Student: A tyrosine sits on a helix of our target, tRNA-specific adenosine deaminase, where two helices of a 70-residue minibinder meet it.

The target sequence is MDQQQIDEHFMGRALELAYQAMELDEVPVGALIVRDHQIIAAASNQRQMLKDPTAHAEMIAITQAAAAIGDWRLEKTTLYVTLEPCPMCAGAILQSRVPRVVFGASDPKAGAVTSLFQLLEDDRLNHQSEVVAGIKAEPCGRVLTDFFASKRALGKK

The starting binder is GENDEILDRVFERMVRKRPRLGAIAEELVSLGDKTRKEAFEFLRSKGVSERLAVFYGIFFKQLVRFFKRR

Computed backbone of the complex, before any changes:
Amino acid sequence: MDQQQIDEHFMGRALELAYQAMELDEVPVGALIVRDHQIIAAASNQRQMLKDPTAHAEMIAITQAAAAIGDWRLEKTTLYVTLEPCPMCAGAILQSRVPRVVFGASDPKAGAVTSLFQLLEDDRLNHQSEVVAGIKAEPCGRVLTDFFASKRALGKK
Amino acid sequence: GENDEILDRVFERMVRKRPRLGAIAEELVSLGDKTRKEAFEFLRSKGVSERLAVFYGIFFKQLVRFFKRR
């Protein structure tokens, strides 16, 4: 399989986590961290479950991966996330030295990687990540659209 | 579509890990066509939590396709 096929495979797995988050009434964002073609961290948004405004999928996945590796530096990893990282998560990616980030849907309102900012490619910082945008963008966007539409349609009063 | 295939895996996990919910969902599908609201209300009447009833109500059409292929 070429790299794009690998990225699509793992983004599909991340999107499955996003649907599982939606099942729990969490904003449907899923994240994976992969090293040597193995998933070492898998998480979804848990802001409501943990009562923690910073419990984004990426934040939880980074913590899991660091524990799995036994190091705060996430060398030789790729982060897959279904929605473009926000400024907080982009900062966490930089702090953890993740070398490669693949995301699905863009976030024009809060995205810090290609939309509002380009934090992972700013050469003034002491780390940069390779960025691959738009892998499975349409299905990653659709789960979010469905989630917010559902909260209005099914009587969330 | 791709979302439908992903949802199939979510539904397979649901049936495996929550067999009572799976049986209720299968009963829902057997009753014929329903709106999302009607599916939600059926699930609530069977004691399914609000958040699960919302989710499986939204994806009722995909749930129908899932159980038909079994």

What surrounds that tyrosine?

Tutor: That is the target's Y19. Its helix also carries E16, Q20, M22 and E23, and a second target helix contributes a stretch from E138 to L154. The binder faces them with helices 1 and 4. Every structure and outcome we discuss is a computed prediction, untested by experiment.

Student: The first round is R13H, in binder helix 1, where the arginine rests against the target's Q20. Does the variant bind more tightly than the starting design?

Tutor: No, it is predicted to bind less tightly, so R13 stays. Histidine may lack the reach of arginine, but the variant cannot be placed reliably enough to confirm that.

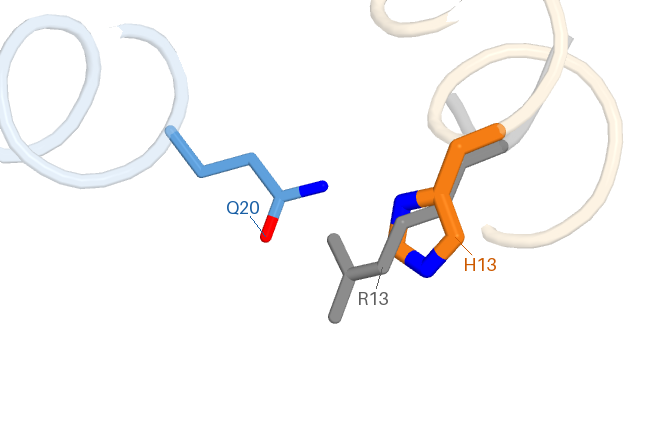
R13H beside target Q20, with the old side chain gray, the new one orange and the target's residues blue. These views use one predicted model apiece and draw its polar contacts as dashes; the description keeps to bonds found in a majority of the models.

Student: The binder's R51, in helix 4, touches the target's L24 and D25. Does R51K improve or worsen binding?

Tutor: It improves predicted binding and is carried forward. Lysine keeps the positive charge and the contact with D25 but leaves L24. Those contacts don't explain the gain.

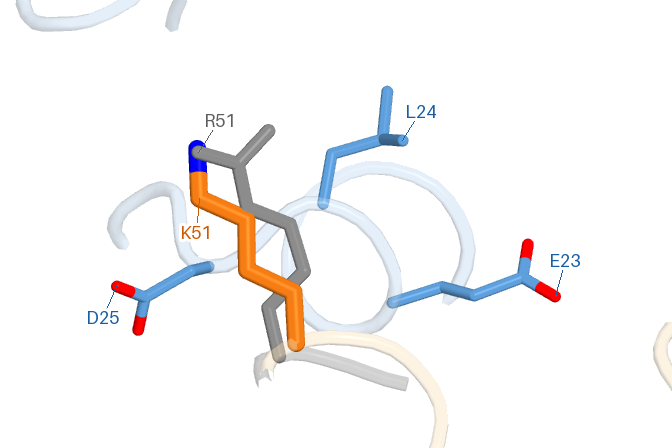
R51K with target E23, L24 and D25.

Student: In helix 1, the binder's N3 touches the target's P139 and hydrogen bonds to its backbone and to Y19. Would N3E strengthen the grip?

Tutor: No, the modelled grip weakens, and N3 stays. Glutamate keeps the bond to Y19 and forms a salt bridge with the target's R142, but it approaches the like-charged D146 and loses the backbone bond. That loss probably matters: asparagine can donate a hydrogen bond to a backbone carbonyl, and charged glutamate cannot.

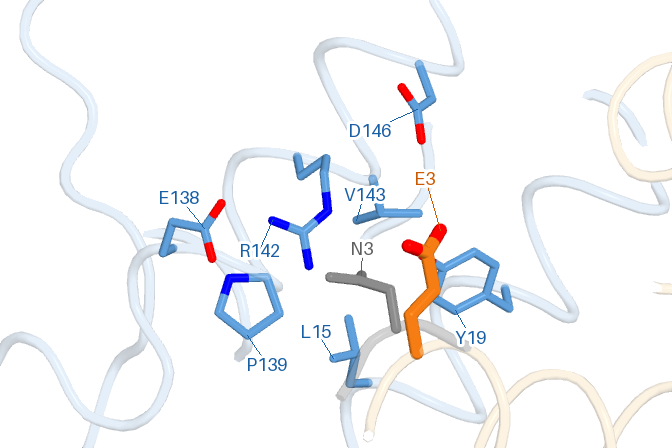
N3E among target Y19, P139, R142 and D146.

Student: Next come E2D and L52R together. The binder's E2 forms a salt bridge with the target's K136, and its L52 lies against the target's E23. Is this variant worse than the best design so far?

Tutor: No, it's predicted to be better, and both edits are kept. D2 holds the bridge and touches the target's P139, R52 adds a salt bridge to E23, and the binder's K51 now reaches the target's L24. A positive partner plausibly suits E23 better than leucine does, though this round cannot divide the credit.

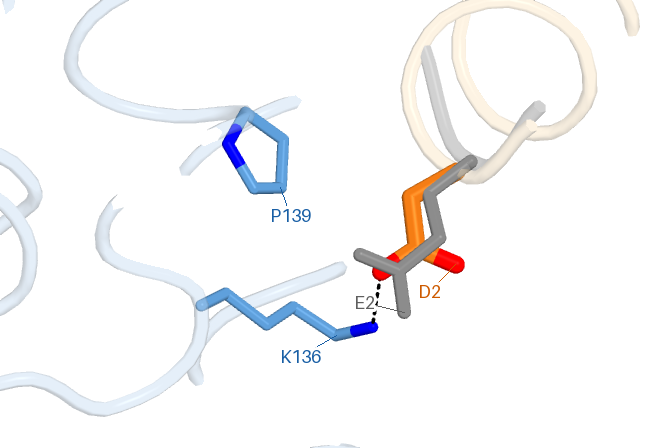
E2D with target K136 and P139.

Student: The binder's L7 leans on the target's Y19, and its I58, in helix 4, on the target's S150. With L7I and I58T, does it bind more tightly?

Tutor: No, less tightly in the prediction, so neither is kept. I7 still meets Y19, but T58 only grazes S150, and the binder's F55 loses contact with Y19. Threonine may cover too little surface, or isoleucine's branching may disturb the fit around the tyrosine.

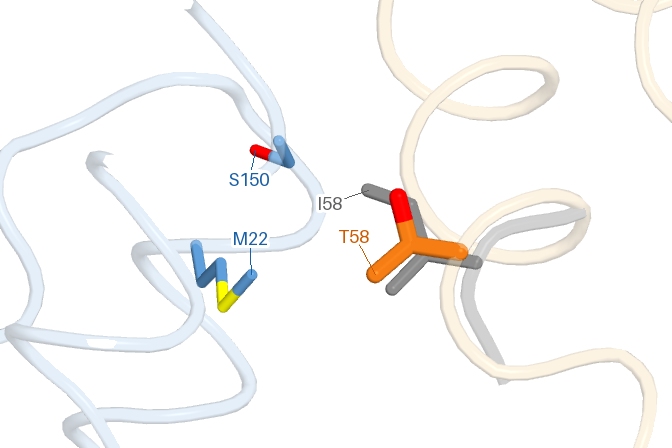
I58T with target M22 and S150.

Student: The binder's F55 lays its ring against the target's Y19, M22 and E23. Can you tell me whether F55K improves or worsens binding?

Tutor: It greatly worsens predicted binding, and F55 stays. No dependable arrangement of the complex emerges. A flexible, charged lysine is probably a poor substitute for a flat, nonpolar ring against tyrosine and methionine.

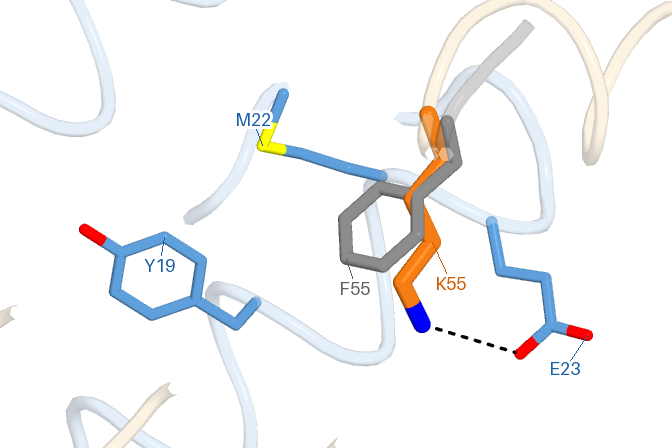
F55K with target Y19, M22 and E23.

Student: Now N3E is paired with R52L. The binder's N3 bonds to the target's Y19 and P139 backbone, and its R52 bridges to the target's E23. Would the pair strengthen the grip?

Tutor: No, the computed grip is far weaker, and both are dropped. E3 bridges to the target's R142 but lies near D146 and makes neither hydrogen bond. L52 touches E23 without pairing with its charge. The binder's D2 and K51 also slip off the target's P139 and L24, respectively. Losing polar anchors on both helices may account for the size of the drop.

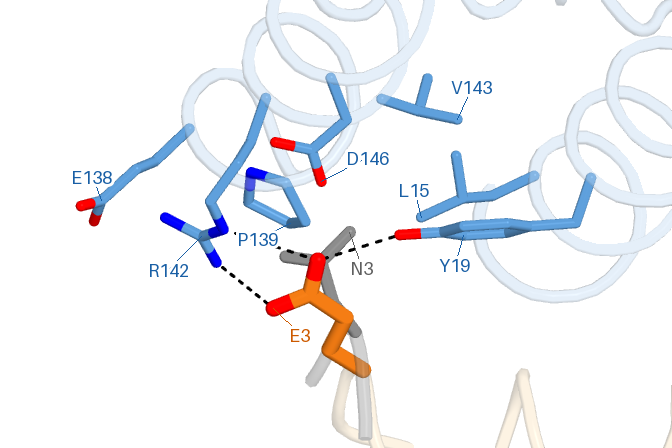
N3E, from the pair with R52L, among target Y19, P139, R142 and D146.

Student: The binder's Y56, in helix 4, sits against the target's E23 and hydrogen bonds to it. Is Y56F worse at binding than the best design so far?

Tutor: Yes, it is predicted to be far worse, so Y56 stays. F56 has no lasting contact with the target, and the binder's F55 loses the target's Y19. The edit removes only a hydroxyl, which suggests that its bond to E23 helps seat this part of the helix.

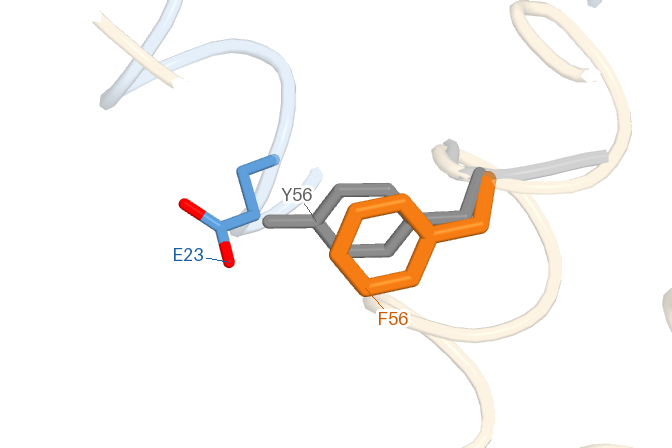
Y56F beside target E23.

Student: The binder's L7 and F55 both touch the target's Y19, and F55 also meets M22 and E23. Does combining L7K and F55W give tighter binding?

Tutor: No, binding is expected to be much looser, and neither is kept. The binder's placement is uncertain, so there are no contacts to read. A charge beside Y19 or an oversized ring could each be responsible.

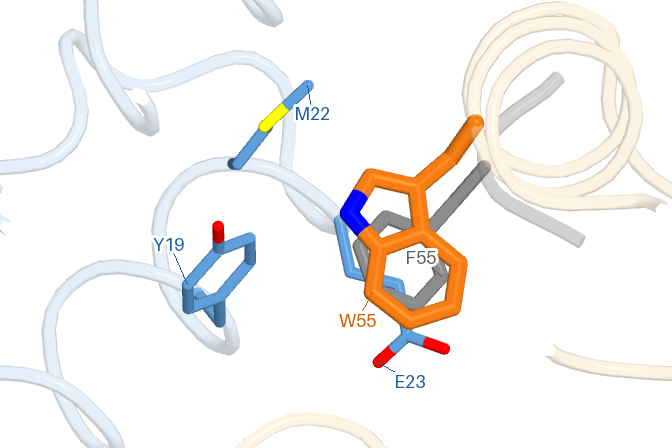
F55W with target Y19, M22 and E23.

Student: The binder's I58 touches just the target's S150. Does I58F improve or worsen binding?

Tutor: It improves predicted binding greatly, making this the best design so far. F58 spreads over the target's D146, A149, S150 and A153. The binder's F40, in helix 3, also gains the target's L154, and its F59 gains D146. The small alanines and serine probably leave a shallow surface that a broad ring covers better than isoleucine can.

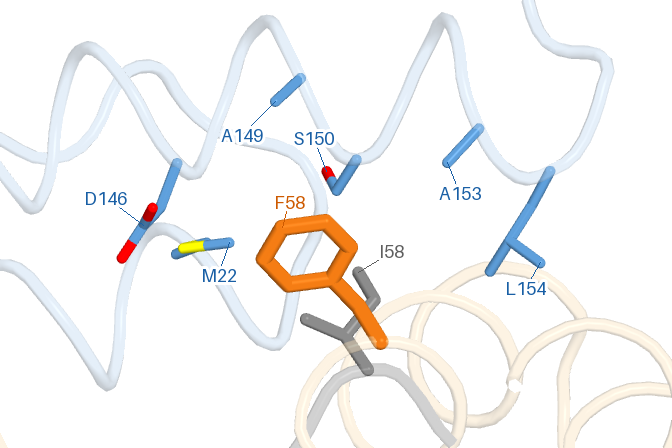
I58F with target D146, A149, S150 and A153.

Student: Would Y56K strengthen the grip, with lysine replacing the tyrosine that hydrogen bonds to the target's E23?

Tutor: No, it sharply weakens the modelled grip, leaving no trustworthy picture of the complex, and Y56 stays. Opposite charge alone seems insufficient. Together with Y56F, this suggests the position needs a hydrogen bond donor held in place by a rigid ring.

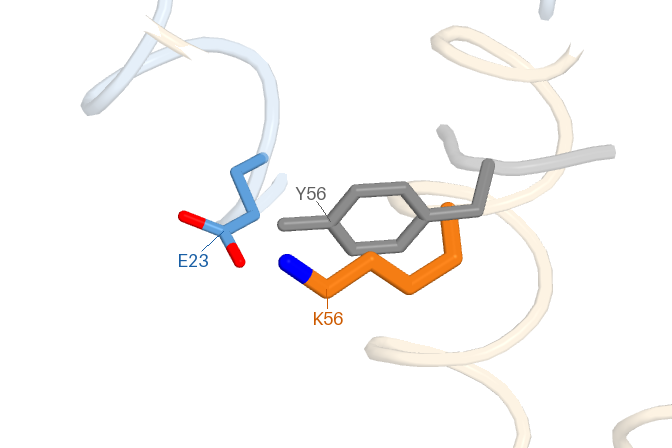
Y56K beside target E23, with the variant laid onto the earlier design's pose.

Student: In the best design so far, binder residues E50 and R52 form salt bridges with the target's K156 and E23, respectively. Is a variant with E50L and R52M worse?

Tutor: Yes, its predicted binding is worse, so both charges stay. L50 makes no consistent contact, and M52 touches E23 without a bridge. The binder's R18 pairs with E23 instead, apparently without making up the loss. The missing bridges are a likely cause, but neither edit is isolated.

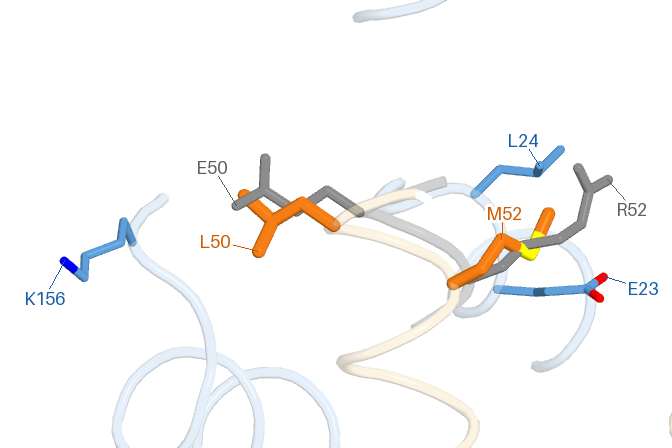
R52M and E50L with target E23, L24 and K156.

Student: The binder's F59, in helix 4, nestles against the target's Y19, M22 and D146. Does the F59K variant bind more tightly?

Tutor: No, far less tightly by the prediction, and F59 stays. Lysine forms a salt bridge with D146 but gives up Y19 and M22. Charged groups must shed water to pair, so the bridge probably repays little of the lost nonpolar contact.

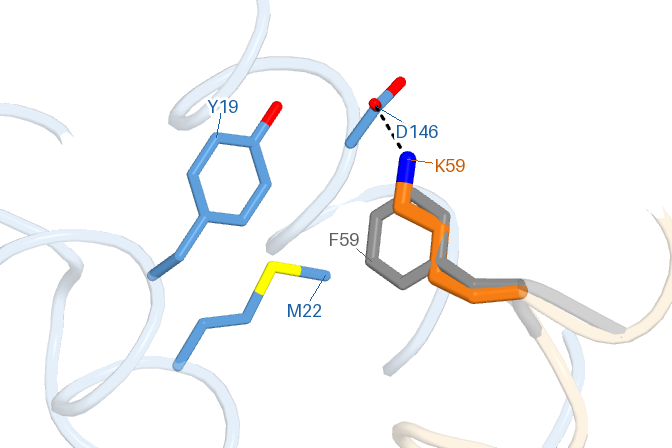
F59K with target Y19, M22 and D146.

Student: The binder's F58 covers the target's D146, A149, S150 and A153. Does F58A help or hurt binding?

Tutor: It hurts predicted binding badly and is set aside. Alanine hardly reaches S150, and the binder's F40 and F59 lose the target's L154 and D146. The contacts that arrive with the ring leave with it, supporting the idea that this surface needs a large side chain.

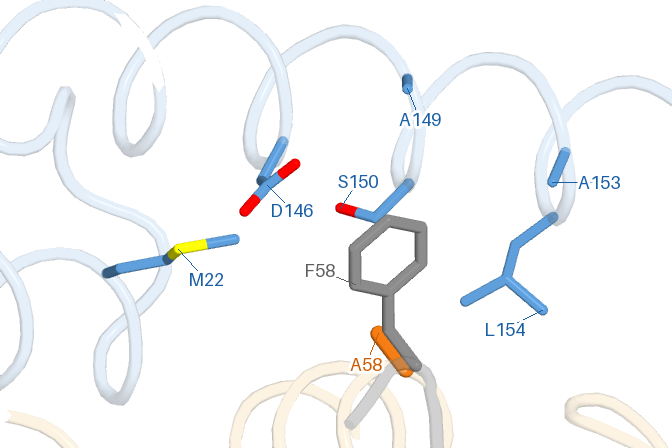
F58A with target D146, A149, S150 and A153.

Student: Would R52E with F58M strengthen the grip? These replace the arginine bridging to the target's E23 and the ring spanning its D146 to A153.

Tutor: No, the expected grip is much weaker, and neither is kept. E52 puts a negative charge beside E23. M58 reaches the target's M22, D146 and S150 but misses both alanines, while the binder's F40 and K51 lose the target's L154 and L24. Repulsion and poorer coverage may both contribute.

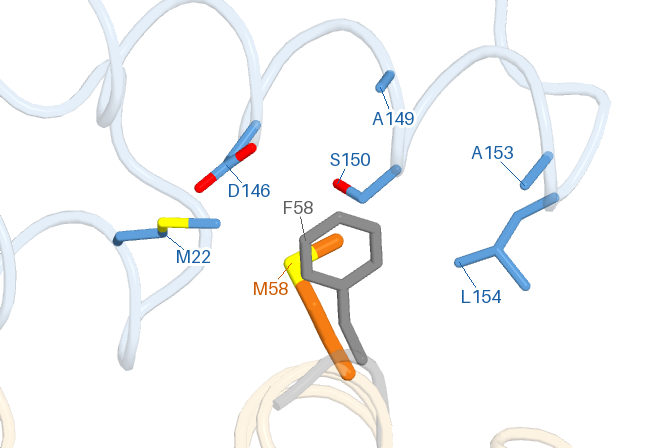
F58M with target M22, D146, A149, S150 and A153.

Student: N3E now comes alone, in the design carrying F58. The asparagine still bonds to the target's Y19 and P139 backbone. Is the variant worse than the best design so far?

Tutor: Yes, it is computed to be worse, so N3 stays. E3 touches P139 and bridges to the target's R142, but both hydrogen bonds vanish, and the binder's D2 leaves P139. No close approach to the target's D146 appears here, so the lost backbone bond is the explanation that best fits every N3E variant.

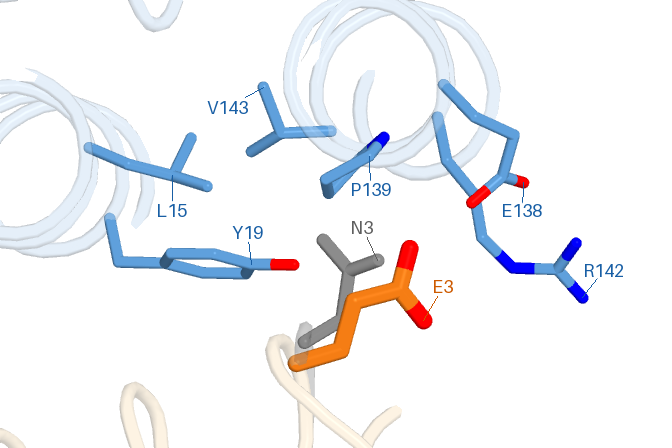
N3E among target Y19, P139 and R142.

Student: What about N3E with F58S, changing both that asparagine and the ring over the target's D146 to A153? Is binding tighter?

Tutor: No, it is predicted to be far looser, and both are dropped. E3 again trades its hydrogen bonds for a bridge to the target's R142, and S58 merely brushes the target's S150. Both edits probably cost something, given how N3E and F58A fare alone.

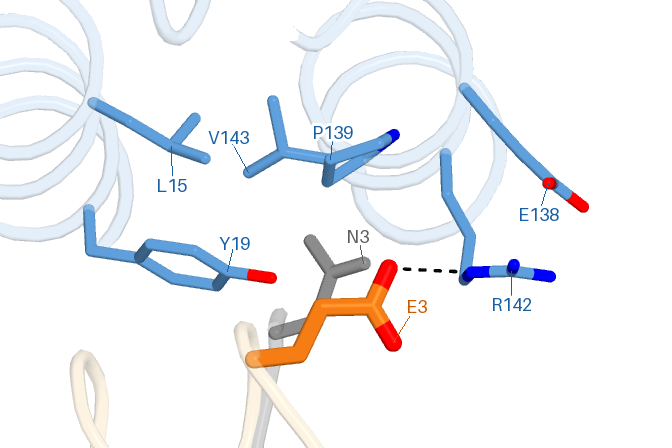
N3E, from the pair with F58S, among target Y19, P139 and R142.

Student: The binder's K51 touches the target's L24 and D25. Does restoring arginine with K51R improve or worsen binding?

Tutor: Neither; it looks neutral in the prediction, and K51 stays. Arginine touches the same residues with the same charge. Lysine's earlier advantage doesn't show in this setting, and the contacts don't say why.

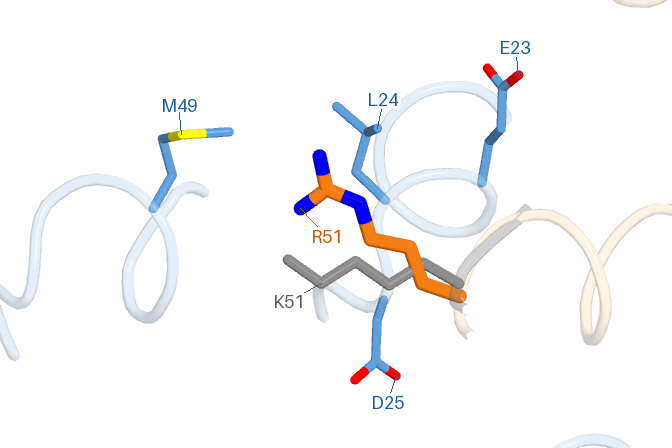
K51R with target E23, L24, D25 and M49.

Student: Which design is best overall?

Tutor: The one carrying E2D, R51K, L52R and I58F. It is predicted to bind far better than the start, with a confidently modelled interface.

Its sequence is GDNDEILDRVFERMVRKRPRLGAIAEELVSLGDKTRKEAFEFLRSKGVSEKRAVFYGFFFKQLVRFFKRR

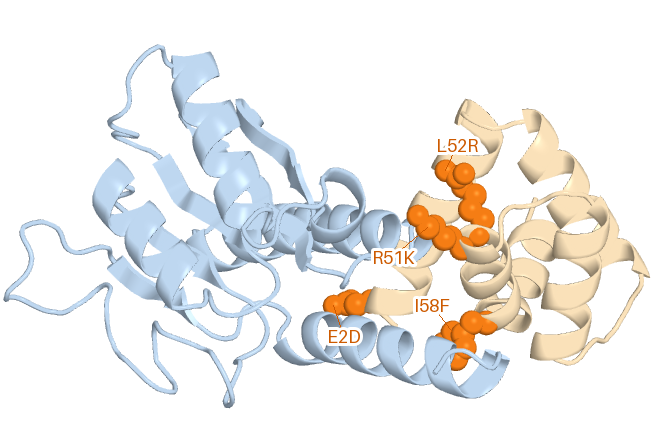
The whole final complex, with the target pale blue, the binder pale orange and the side chains that differ from the start as orange spheres.

Student: So what does this target want from a binder?

Tutor: The predictions favor an aromatic face on binder helix 4: F55 and F59 against the target's Y19 and M22, and F58 across the small side chains around the target's S150. For the target's E23, they favor a tyrosine hydroxyl from position 56 and probably arginine at 52, although that position only changes alongside others. On helix 1 they favor N3, bonding to the target's Y19 and P139 backbone.

The binder's I6, L7 and V10 add nonpolar contact with Y19, and its D2, R9 and E50 pair with the target's K136, E16 and K156, though their separate worth is untested. Arginine is preferred to histidine at 13, and either lysine or arginine serves at 51 in the final design.

The predictions argue against lysine at 55, 56 or 59, a small side chain at 58, removing the hydroxyl at 56, and probably a negative charge at 52. They also disfavor gaining a salt bridge at the cost of N3's backbone hydrogen bond or F59's ring contacts.